Edits to an antibody Fv against a carboxypeptidase regulatory-like domain-containing protein

The target was a carboxypeptidase regulatory-like domain-containing protein from Comamonadaceae.

Target sequence: MRKFLFALAAVPAMALAQAPTATSPAAYRCGGVGQDEQQAMKAQAASHDAMLTFAVDNGAYLADVEVQIRDARGATVLQARCGGPLMLVDLPQAGHYLITATAKGQTLRRSAQIGGGGKPERLAFIWPVG

Starting Fv, with each chain numbered sequentially: VH: EVQLVESGGGLVRPGRSLRLSCTVSGFTFNKPFYSWVRQAPGKGLEWISFIIILLDDATKEYAASVKGRFTISRDDSKNIAYLQMNSLKTEDTAVYYCTRGTFKKKNGKDVTPKAVWGQGTTVTVSS VL: DIQMTQSPSSLSASVGDRVTITCRTSQDIDYGVAWYQQKPGKAPKLLIFDAKYLQTGVPSRFSGSGSGTVFTLTISSLQPEDFAAYYCQQHDFYPWTFGQGTRLEIK

Computed backbone of the complex, before any changes:
């Protein structure tokens, strides 16, 4: 019976990519630790709903930011710990969202209209130094 | 030692454009950020825009009252910040201040920035 | 954006009085509050930064305190030159925002 489970495990990526169509979950990609990855992610931002940037106001990068995105109903549609200063985000529906980002013991809040086929949103979360 | 001088104000008719300049003198090692703050006659201080460099890109923000009409920019090689003001309205009549935030070190760490202010330049939008 | 609400909006006082001006924020912030003094026709002058630290050259009769959502500026004994407008500003969150101001007038 162990061989049956290995066959299913061999195609896990395609199964995850086949989320139900009507309720596709929010998707995200974190990165940007190196300069090449930053440039690649910035170039990809136009094909996503939003790009989030996490930084200190003296220009230092932040990683390990706790991100929560809530829709207009207050329901959490994304919860993640972002390992780099950049986060590409795709949301299930166009709408008004509240985004909270926590780092350095401080939570920042931004709200925005995201999606709807226009330009991707670019949102910076800027922590004070100190 | 750091000094800011705004210029480019004047009397203009509604619908016209002006560009304000903020020339910075004095020396600092820290990357600065710039803000524009305005004060209408008899009114309080209103933040209208800032520009900061993050991840080698300019990050710009605008107050709702000016978004889409005003554009902030900077030229670090000349130590100048700009405010391009298009589609001016009578409500834009104000003294415009440039501010610049820089970071000082305390015990080897950057501390909360201290803003330096210019003396302001007057913009009057009137028919 | 973080809303800053000052109280009182205006205040009459005499030379020698102790005056307190309060600034309330629409959400918790850390220490990032500055206080400015402005006289007619002049640019704002920084008095206090990080809630409690005096800017160089500011008389010791000025003091600040607070954290979280409530911040105060106190002038322990008013002098004739202290009659002016006063503004709080938060600088913990971008964009930096100002209170609506408090006008301090001579009684």
């Amino acid at each position: 019976m162990r061989k049956f489970l290995f066959a299913l495990a061999a195609v896990p990526a395609m199964a995850l990519a086949q989320a139900p169509t009507a309720t596709s979950p929010a998707a995200y990609r974190c990165g940007g630790v190196g300069q090449d990855e930053q440039q690649a992610m910035k170039a990809q931002a136009a094909s996503h709903d939003a790009m989030l940037t996490f930084a200190v106001d003296n220009g230092a990068y932040l990683a390990d930011v706790e991100v929560q995105i809530r829709d207009a109903r207050g329901a959490t549609v994304l919860q993640a710990r972002c390992g780099g200063p950049l986060m590409l985000v795709d949301l299930p529906q166009a709408g008004h969202y509240l985004i909270t980002a926590t780092a350095k013991g401080q939570t920042l809040r931004r709200s925005a209209q995201i999606g709807g086929g226009g330009k991707p949103e670019r949102l910076a979360f800027i922590w004070p130094v100190g | 030692e750091v000094q800011l001088v705004e210029s480019g104000g004047g009397l203009v008719r509604p619908g016209r454009s002006l560009r304000l300049s903020c020339t910075v003198s004095g020396f600092t090692f820290n990357k600065p950020f710039y803000s524009w703050v305005r004060q209408a006659p008899g009114k309080g201080l209103e933040w209208i825009s800032f520009i900061i460099i993050l991840l080698d890109d300019a990050t710009k923000e605008y107050a709702a009252s000016v978004k889409g009409r005003f554009t902030i920019s900077r030229d670090d090689s000349k130590n100048i910040a700009y405010l391009q003001m298009n589609s001016l309205k009578t409500e834009d009549t104000a003294v415009y201040y440039c501010t610049r935030g820089t970071f000082k070190k305390k015990n080897g760490k950057d501390v909360t920035p201290k803003a330096v202010w210019g003396q302001g330049t007057t913009v009057t939008v009137s028919s | 954006d973080i809303q800053m609400t000052q109280s009182p909006s205006s205040l009459s006082a005499s030379v020698g009085d102790r005056v307190t001006i309060t600034c309330r924020t629409s959400q918790d912030i850390d220490y990032g509050v500055a206080w400015y003094q402005q006289k007619p026709g002049k640019a704002p002058k920084l008095l206090i930064f990080d809630a409690k630290y005096l800017q160089t050259g500011v008389p010791s009769r000025f003091s600040g305190s607070g954290s979280g959502t409530v911040f105060t500026l106190t002038i322990s004994s008013l002098q004739p030159e202290d009659f002016a407008a006063y503004y709080c500003q938060q600088h913990d969150f971008y964009p930096w925002t100002f209170g609506q101001g408090t006008r301090l007038e001579i009684k």

All structures and outcomes below were computed, and no affinity was measured.

The first design made the light-chain edit D92G, and predicted affinity fell sharply. In the starting Fv, this CDR-L3 aspartate only grazed target Gln106 and Pro128, yet with glycine the complex could not be modelled reliably. Such marginal contacts did not explain the loss, although glycine may have loosened the loop. The starting Fv remained the running best.

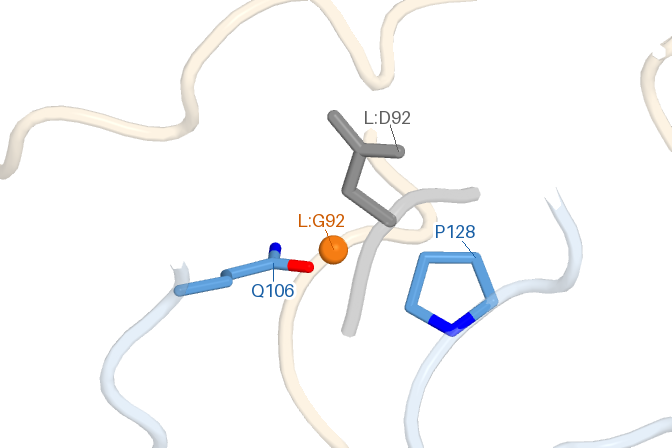
Light-chain D92G is overlaid on the earlier pose, with the old side chain in gray, the new residue in orange, and target Gln106 and Pro128 in blue. Here and below, any dashes link polar atoms that lie close in one sampled model; a bond that most other predictions lack is treated as absent in the text.

The second design, with light-chain Y31K, was more likely to bind, by the model. The CDR-L1 tyrosine had made no consistent contact, whereas the lysine lay against target Gln106. A long, flexible side chain probably reached this polar residue more easily than a rigid ring could. The edit was carried forward in the new running best.

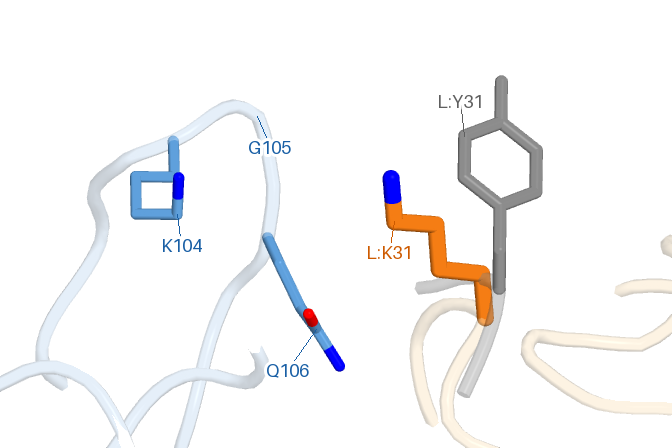
Light-chain Y31K is shown near target Lys104, Gly105 and Gln106, with the old binder overlaid on the new pose.

The third design combined heavy-chain I53Q and F103Y with light-chain Y94F and was predicted to impair binding severely. In the running best, heavy-chain Ile53 in CDR-H2 brushed target Gly59, and heavy-chain Phe103 in CDR-H3 rested on target Asp57, Asn58 and Val129. Light-chain Tyr94 in CDR-L3 paired its backbone with that of target Arg109, lay against Arg110 and hydrogen-bonded to the backbone of Ile126. The variant had no dependable binding mode. Removing a hydroxyl from one ring could have cost a hydrogen bond, and adding one to the other could have disturbed packing, but the effects were not separable. The edits were dropped.

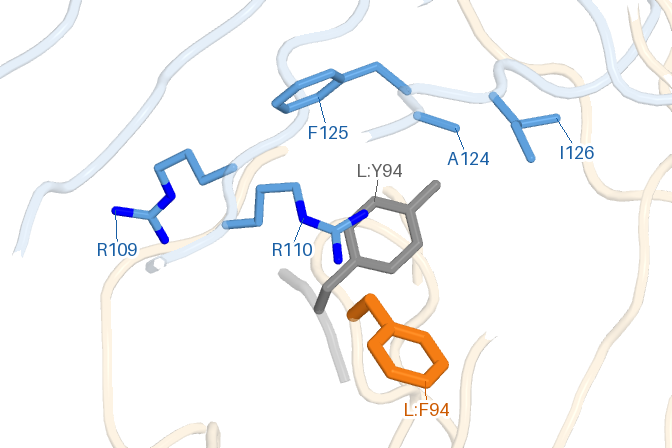
Light-chain Y94F is overlaid on the earlier pose among target Arg109, Arg110, Ala124, Phe125 and Ile126.

Heavy-chain D57E, in the fourth design, was predicted to be deleterious. The CDR-H2 aspartate had formed a salt bridge with target Lys42, and the longer glutamate kept it while also reaching target Arg122. Nearby, heavy-chain Leu54 and Leu55 gained contacts with target Tyr61 but lost their packing against target Ile126 and Pro85, respectively. Heavy-chain Asp110 also lost its packing against target Asn58. The extra salt bridge apparently did not pay for this rearrangement, and the aspartate was kept.

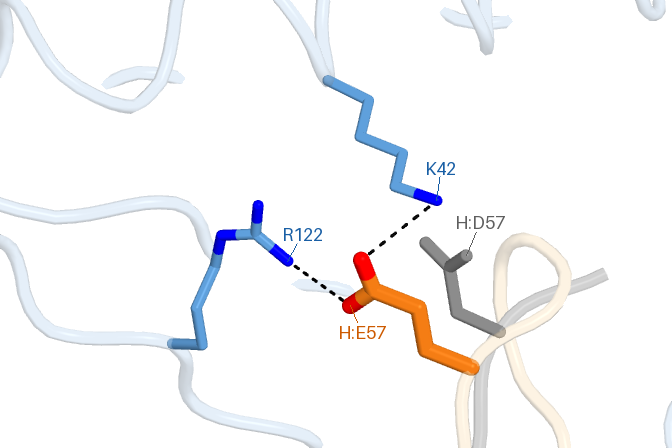
Heavy-chain D57E is shown with target Lys42 and Arg122.

With heavy-chain F103K and P113M and light-chain K31E, the fifth design was far less likely to bind, by the model. The edits put a charge in place of the ring lying over target Asp57, Asn58 and Val129, removed a CDR-H3 proline at the edge of Val129, and reversed the charge beside target Gln106. No reliable complex emerged, so any of these changes could have been responsible. None was retained.

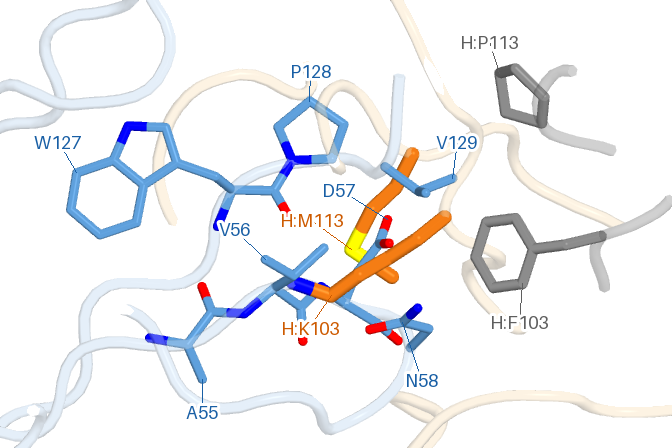
Heavy-chain F103K and P113M are overlaid on the earlier pose near target Asp57, Asn58, Pro128 and Val129.

The sixth design combined heavy-chain F33H with light-chain D50M and H91S, and the modelled interface improved. Light-chain Asp50 in CDR-L2 had scarcely reached target Pro128, but the methionine packed against both Pro128 and Gln106. Heavy-chain His33 in CDR-H1 lay against target Asp57 as the phenylalanine had, and light-chain position 91 in CDR-L3 stayed peripheral, still skimming target Leu108 but no longer Gln106. Light-chain Lys31 also gained a hydrogen bond to the backbone of target Gly105. A flexible nonpolar side chain plausibly suited the proline ring better than a carboxylate, although no design isolated that edit. All three edits entered the running best.

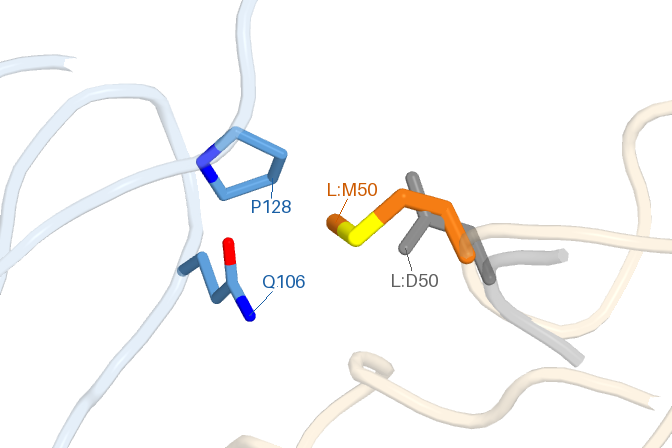
Light-chain D50M is shown with target Gln106 and Pro128.

The seventh design made the light-chain CDR-L1 edits Q27L, D28I and D30E, and predicted affinity fell steeply. Light-chain Leu27 lost the glutamine's faint contact with target Arg109, and light-chain Ile28 only grazed that arginine, where the aspartate had made a backbone hydrogen bond. Light-chain Glu30 hydrogen-bonded to target Thr107 but lacked the aspartate's packing against Gln106 and Thr107. In CDR-L3, light-chain Phe93 came away from target Leu98 and Arg110, and light-chain Tyr94 lost its bond to target Ile126. Hydrophobic residues may have suited this polar edge poorly, but the loss could not be assigned to one edit. The running best was unchanged.

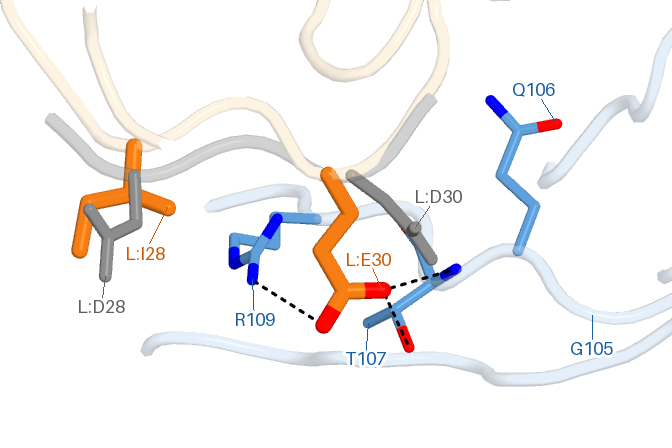
Light-chain D30E and D28I are shown with target Gly105, Gln106, Thr107 and Arg109.

Light-chain G32N, in the eighth design, was predicted to be strongly deleterious. The CDR-L1 glycine had hardly met target Gln106, whereas the asparagine hydrogen-bonded to it and to the backbone of Thr107. Other gains included a salt bridge from light-chain Asp28 to target Arg109. However, heavy-chain Leu54 left target Ala55, heavy-chain Phe103 left target Asp57, and heavy-chain Asp110 lost its hydrogen bond to target Asn58. Making room for a side chain here seemed to unseat the heavy chain, and the glycine stayed.

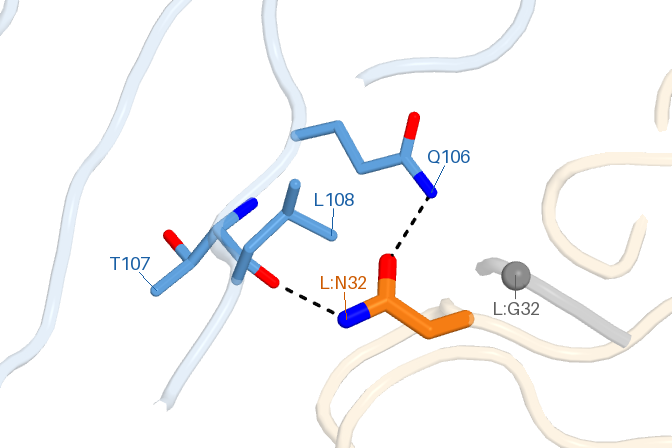
Light-chain G32N is shown with target Gln106, Thr107 and Leu108.

In the ninth design, heavy-chain L54N and F103M accompanied light-chain S91V, and the modelled interface deteriorated greatly. Heavy-chain Leu54 in CDR-H2 had occupied a largely nonpolar patch formed by target Thr53, Ala55, Tyr61 and Ile126, where a polar amide would be expected to fit poorly. The design also removed the heavy-chain Phe103 ring and placed a branched side chain near target Leu108. It could not be positioned on the target with confidence, leaving the individual contributions unclear, and was discarded.

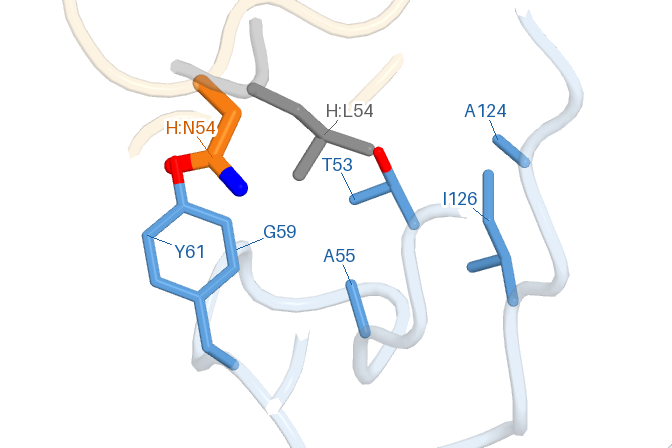
Heavy-chain L54N is overlaid on the earlier pose among target Thr53, Ala55, Tyr61 and Ile126.

The tenth design carried heavy-chain F103M alone and was much less likely to bind, by the model. The phenylalanine had spanned target Asp57, Asn58 and Val129, while the methionine reached only Asn58. Heavy-chain Asp110 lost both its hydrogen bond and its packing with target Asn58, and light-chain Met50 parted from target Pro128. Hydrophobicity alone therefore appeared insufficient, and the broad ring probably helped to seat CDR-H3 across two target loops. The edit was not kept.

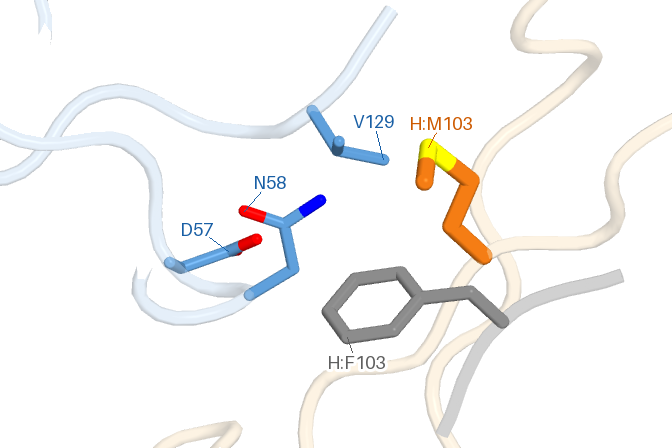
Heavy-chain F103M is shown with target Asp57, Asn58 and Val129.

With heavy-chain F103H in the eleventh design, predicted affinity again fell sharply. Histidine likewise kept only the contact with target Asn58, and the same interactions of heavy-chain Asp110 and light-chain Met50 disappeared. The result with this smaller, more polar ring suggested that the site favored the size, shape and nonpolar face of phenylalanine together. The running best retained that residue.

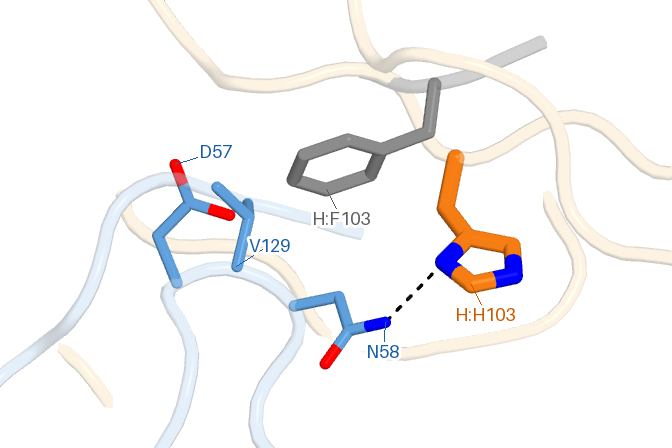
Heavy-chain F103H is shown beside target Asp57, Asn58 and Val129.

The twelfth design introduced light-chain D30R, which was predicted to impair binding greatly. The aspartate had packed against target Gln106 and Thr107 and hydrogen-bonded to the Thr107 backbone. The arginine still touched and bonded to Thr107, but gave up the backbone bond and Gln106. Although new polar contacts formed elsewhere, heavy-chain Phe103 lost target Asp57 and heavy-chain Asp110 lost target Asn58. Since glutamate had also lost the Gln106 packing, a short side chain seemed to fit best here. The aspartate was retained.

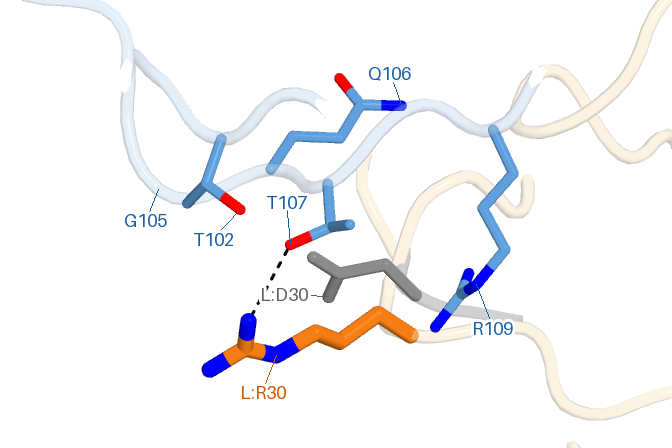
Light-chain D30R is shown with target Thr102, Gly105, Gln106, Thr107 and Arg109.

In the thirteenth design, with light-chain D92E, the modelled interface deteriorated severely. In the running best, light-chain Asp92 hydrogen-bonded to target Gln106 and paired its backbone with that of target Arg109. The glutamate made neither bond and instead lay against target Pro128 as the Fv shifted. Light-chain Gln27 and Phe93 found new contacts, but heavy-chain His33 and Asp110 separated from target Asp57 and Asn58, respectively. One extra methylene apparently upset the alignment despite the conserved charge, and the edit was dropped.

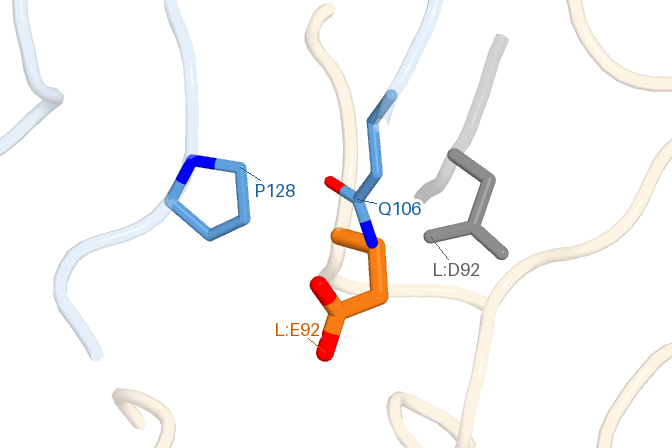
Light-chain D92E is shown near target Gln106 and Pro128, with the old binder overlaid on the new pose.

The fourteenth design joined heavy-chain I52L to light-chain K31A and D92Y, a combination predicted to be highly deleterious. Heavy-chain Ile52 in CDR-H2 had packed against target Asp57 and Ile126, light-chain Lys31 had engaged target Gly105 and Gln106, and light-chain Asp92 had bonded to target Gln106 and Arg109. The variant gave no trustworthy complex. Replacing two partners of target Gln106 at once was a plausible cause, though the altered branching of leucine could also have contributed. The running best stood.

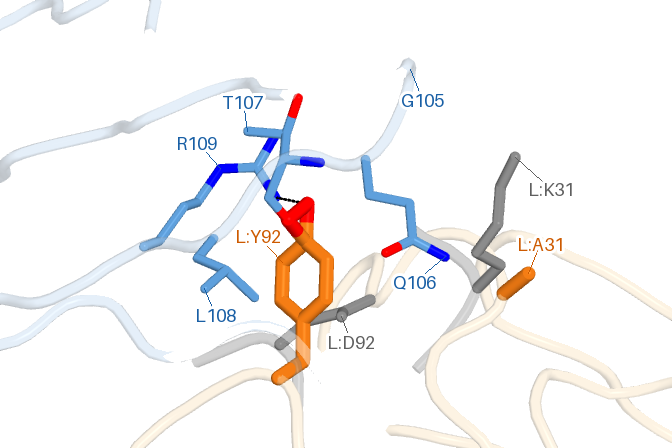
Light-chain D92Y and K31A are shown with target residues Gly105 to Arg109.

The fifteenth design applied light-chain D92G to the running best, and predicted affinity fell. Glycine preserved the backbone pairing with target Arg109 but lost the hydrogen bond to Gln106. Heavy-chain CDR-H1 gained contacts with target Asp57 and Asn58, while heavy-chain Phe103 lost its hold on both and on target Val129. The penalty was milder than for the same edit in the starting Fv, suggesting that its cost depended on the surrounding sequence. The edit was not adopted.

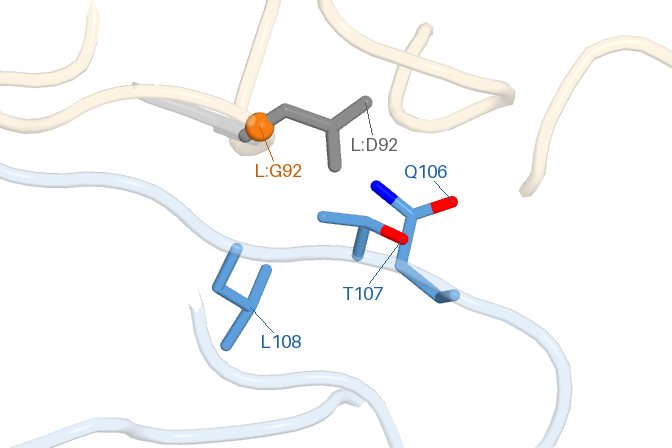
Light-chain D92G is shown with target Gln106, Thr107 and Leu108.

The best design overall was the sixth, carrying heavy-chain F33H and light-chain Y31K, D50M and H91S. Its interface was predicted with confidence, and it was far more likely to bind than the starting Fv, by the model.

Final sequence: VH: EVQLVESGGGLVRPGRSLRLSCTVSGFTFNKPHYSWVRQAPGKGLEWISFIIILLDDATKEYAASVKGRFTISRDDSKNIAYLQMNSLKTEDTAVYYCTRGTFKKKNGKDVTPKAVWGQGTTVTVSS VL: DIQMTQSPSSLSASVGDRVTITCRTSQDIDKGVAWYQQKPGKAPKLLIFMAKYLQTGVPSRFSGSGSGTVFTLTISSLQPEDFAAYYCQQSDFYPWTFGQGTRLEIK

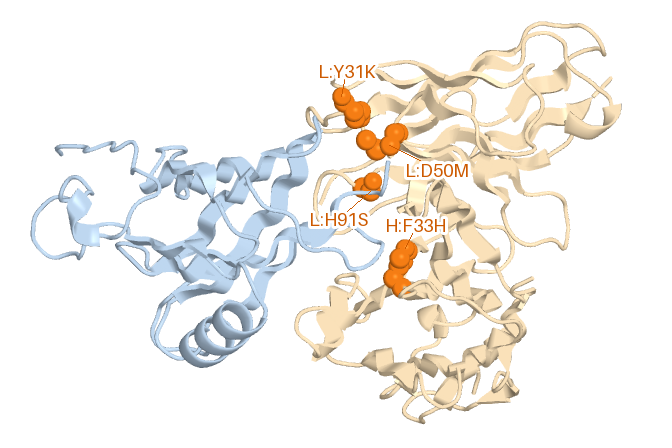
The whole final complex is shown with the target in pale blue, the binder in pale orange and the side chains that differ from the start as orange spheres.

On the heavy chain, the predictions favored Phe103 spanning target Asp57, Asn58 and Val129, with Asp110 of the same CDR hydrogen-bonded to target Asn58. Nonpolar heavy-chain Phe50, Ile52, Leu54 and Leu55 covered the target surface around Ala55, Tyr61, Leu86 and Ile126, although none was edited alone. Acidic heavy-chain Asp57 and Glu61 paired with target Lys42 and Arg110, respectively.

On the light chain, the predictions favored a close fit along the target from Gly105 to Arg110. This meant short aspartates at light-chain positions 30 and 92, lysine at 31 and glycine at 32. Methionine at 50 and tyrosine at 94 were supported only by combined edits. The changes to avoid, by these predictions, were replacing heavy-chain Phe103, lengthening heavy-chain Asp57 or light-chain Asp30 and Asp92, trimming light-chain Asp92 to glycine, and enlarging light-chain Gly32. New hydrogen bonds or salt bridges brought no predicted benefit when established heavy-chain contacts were lost in exchange.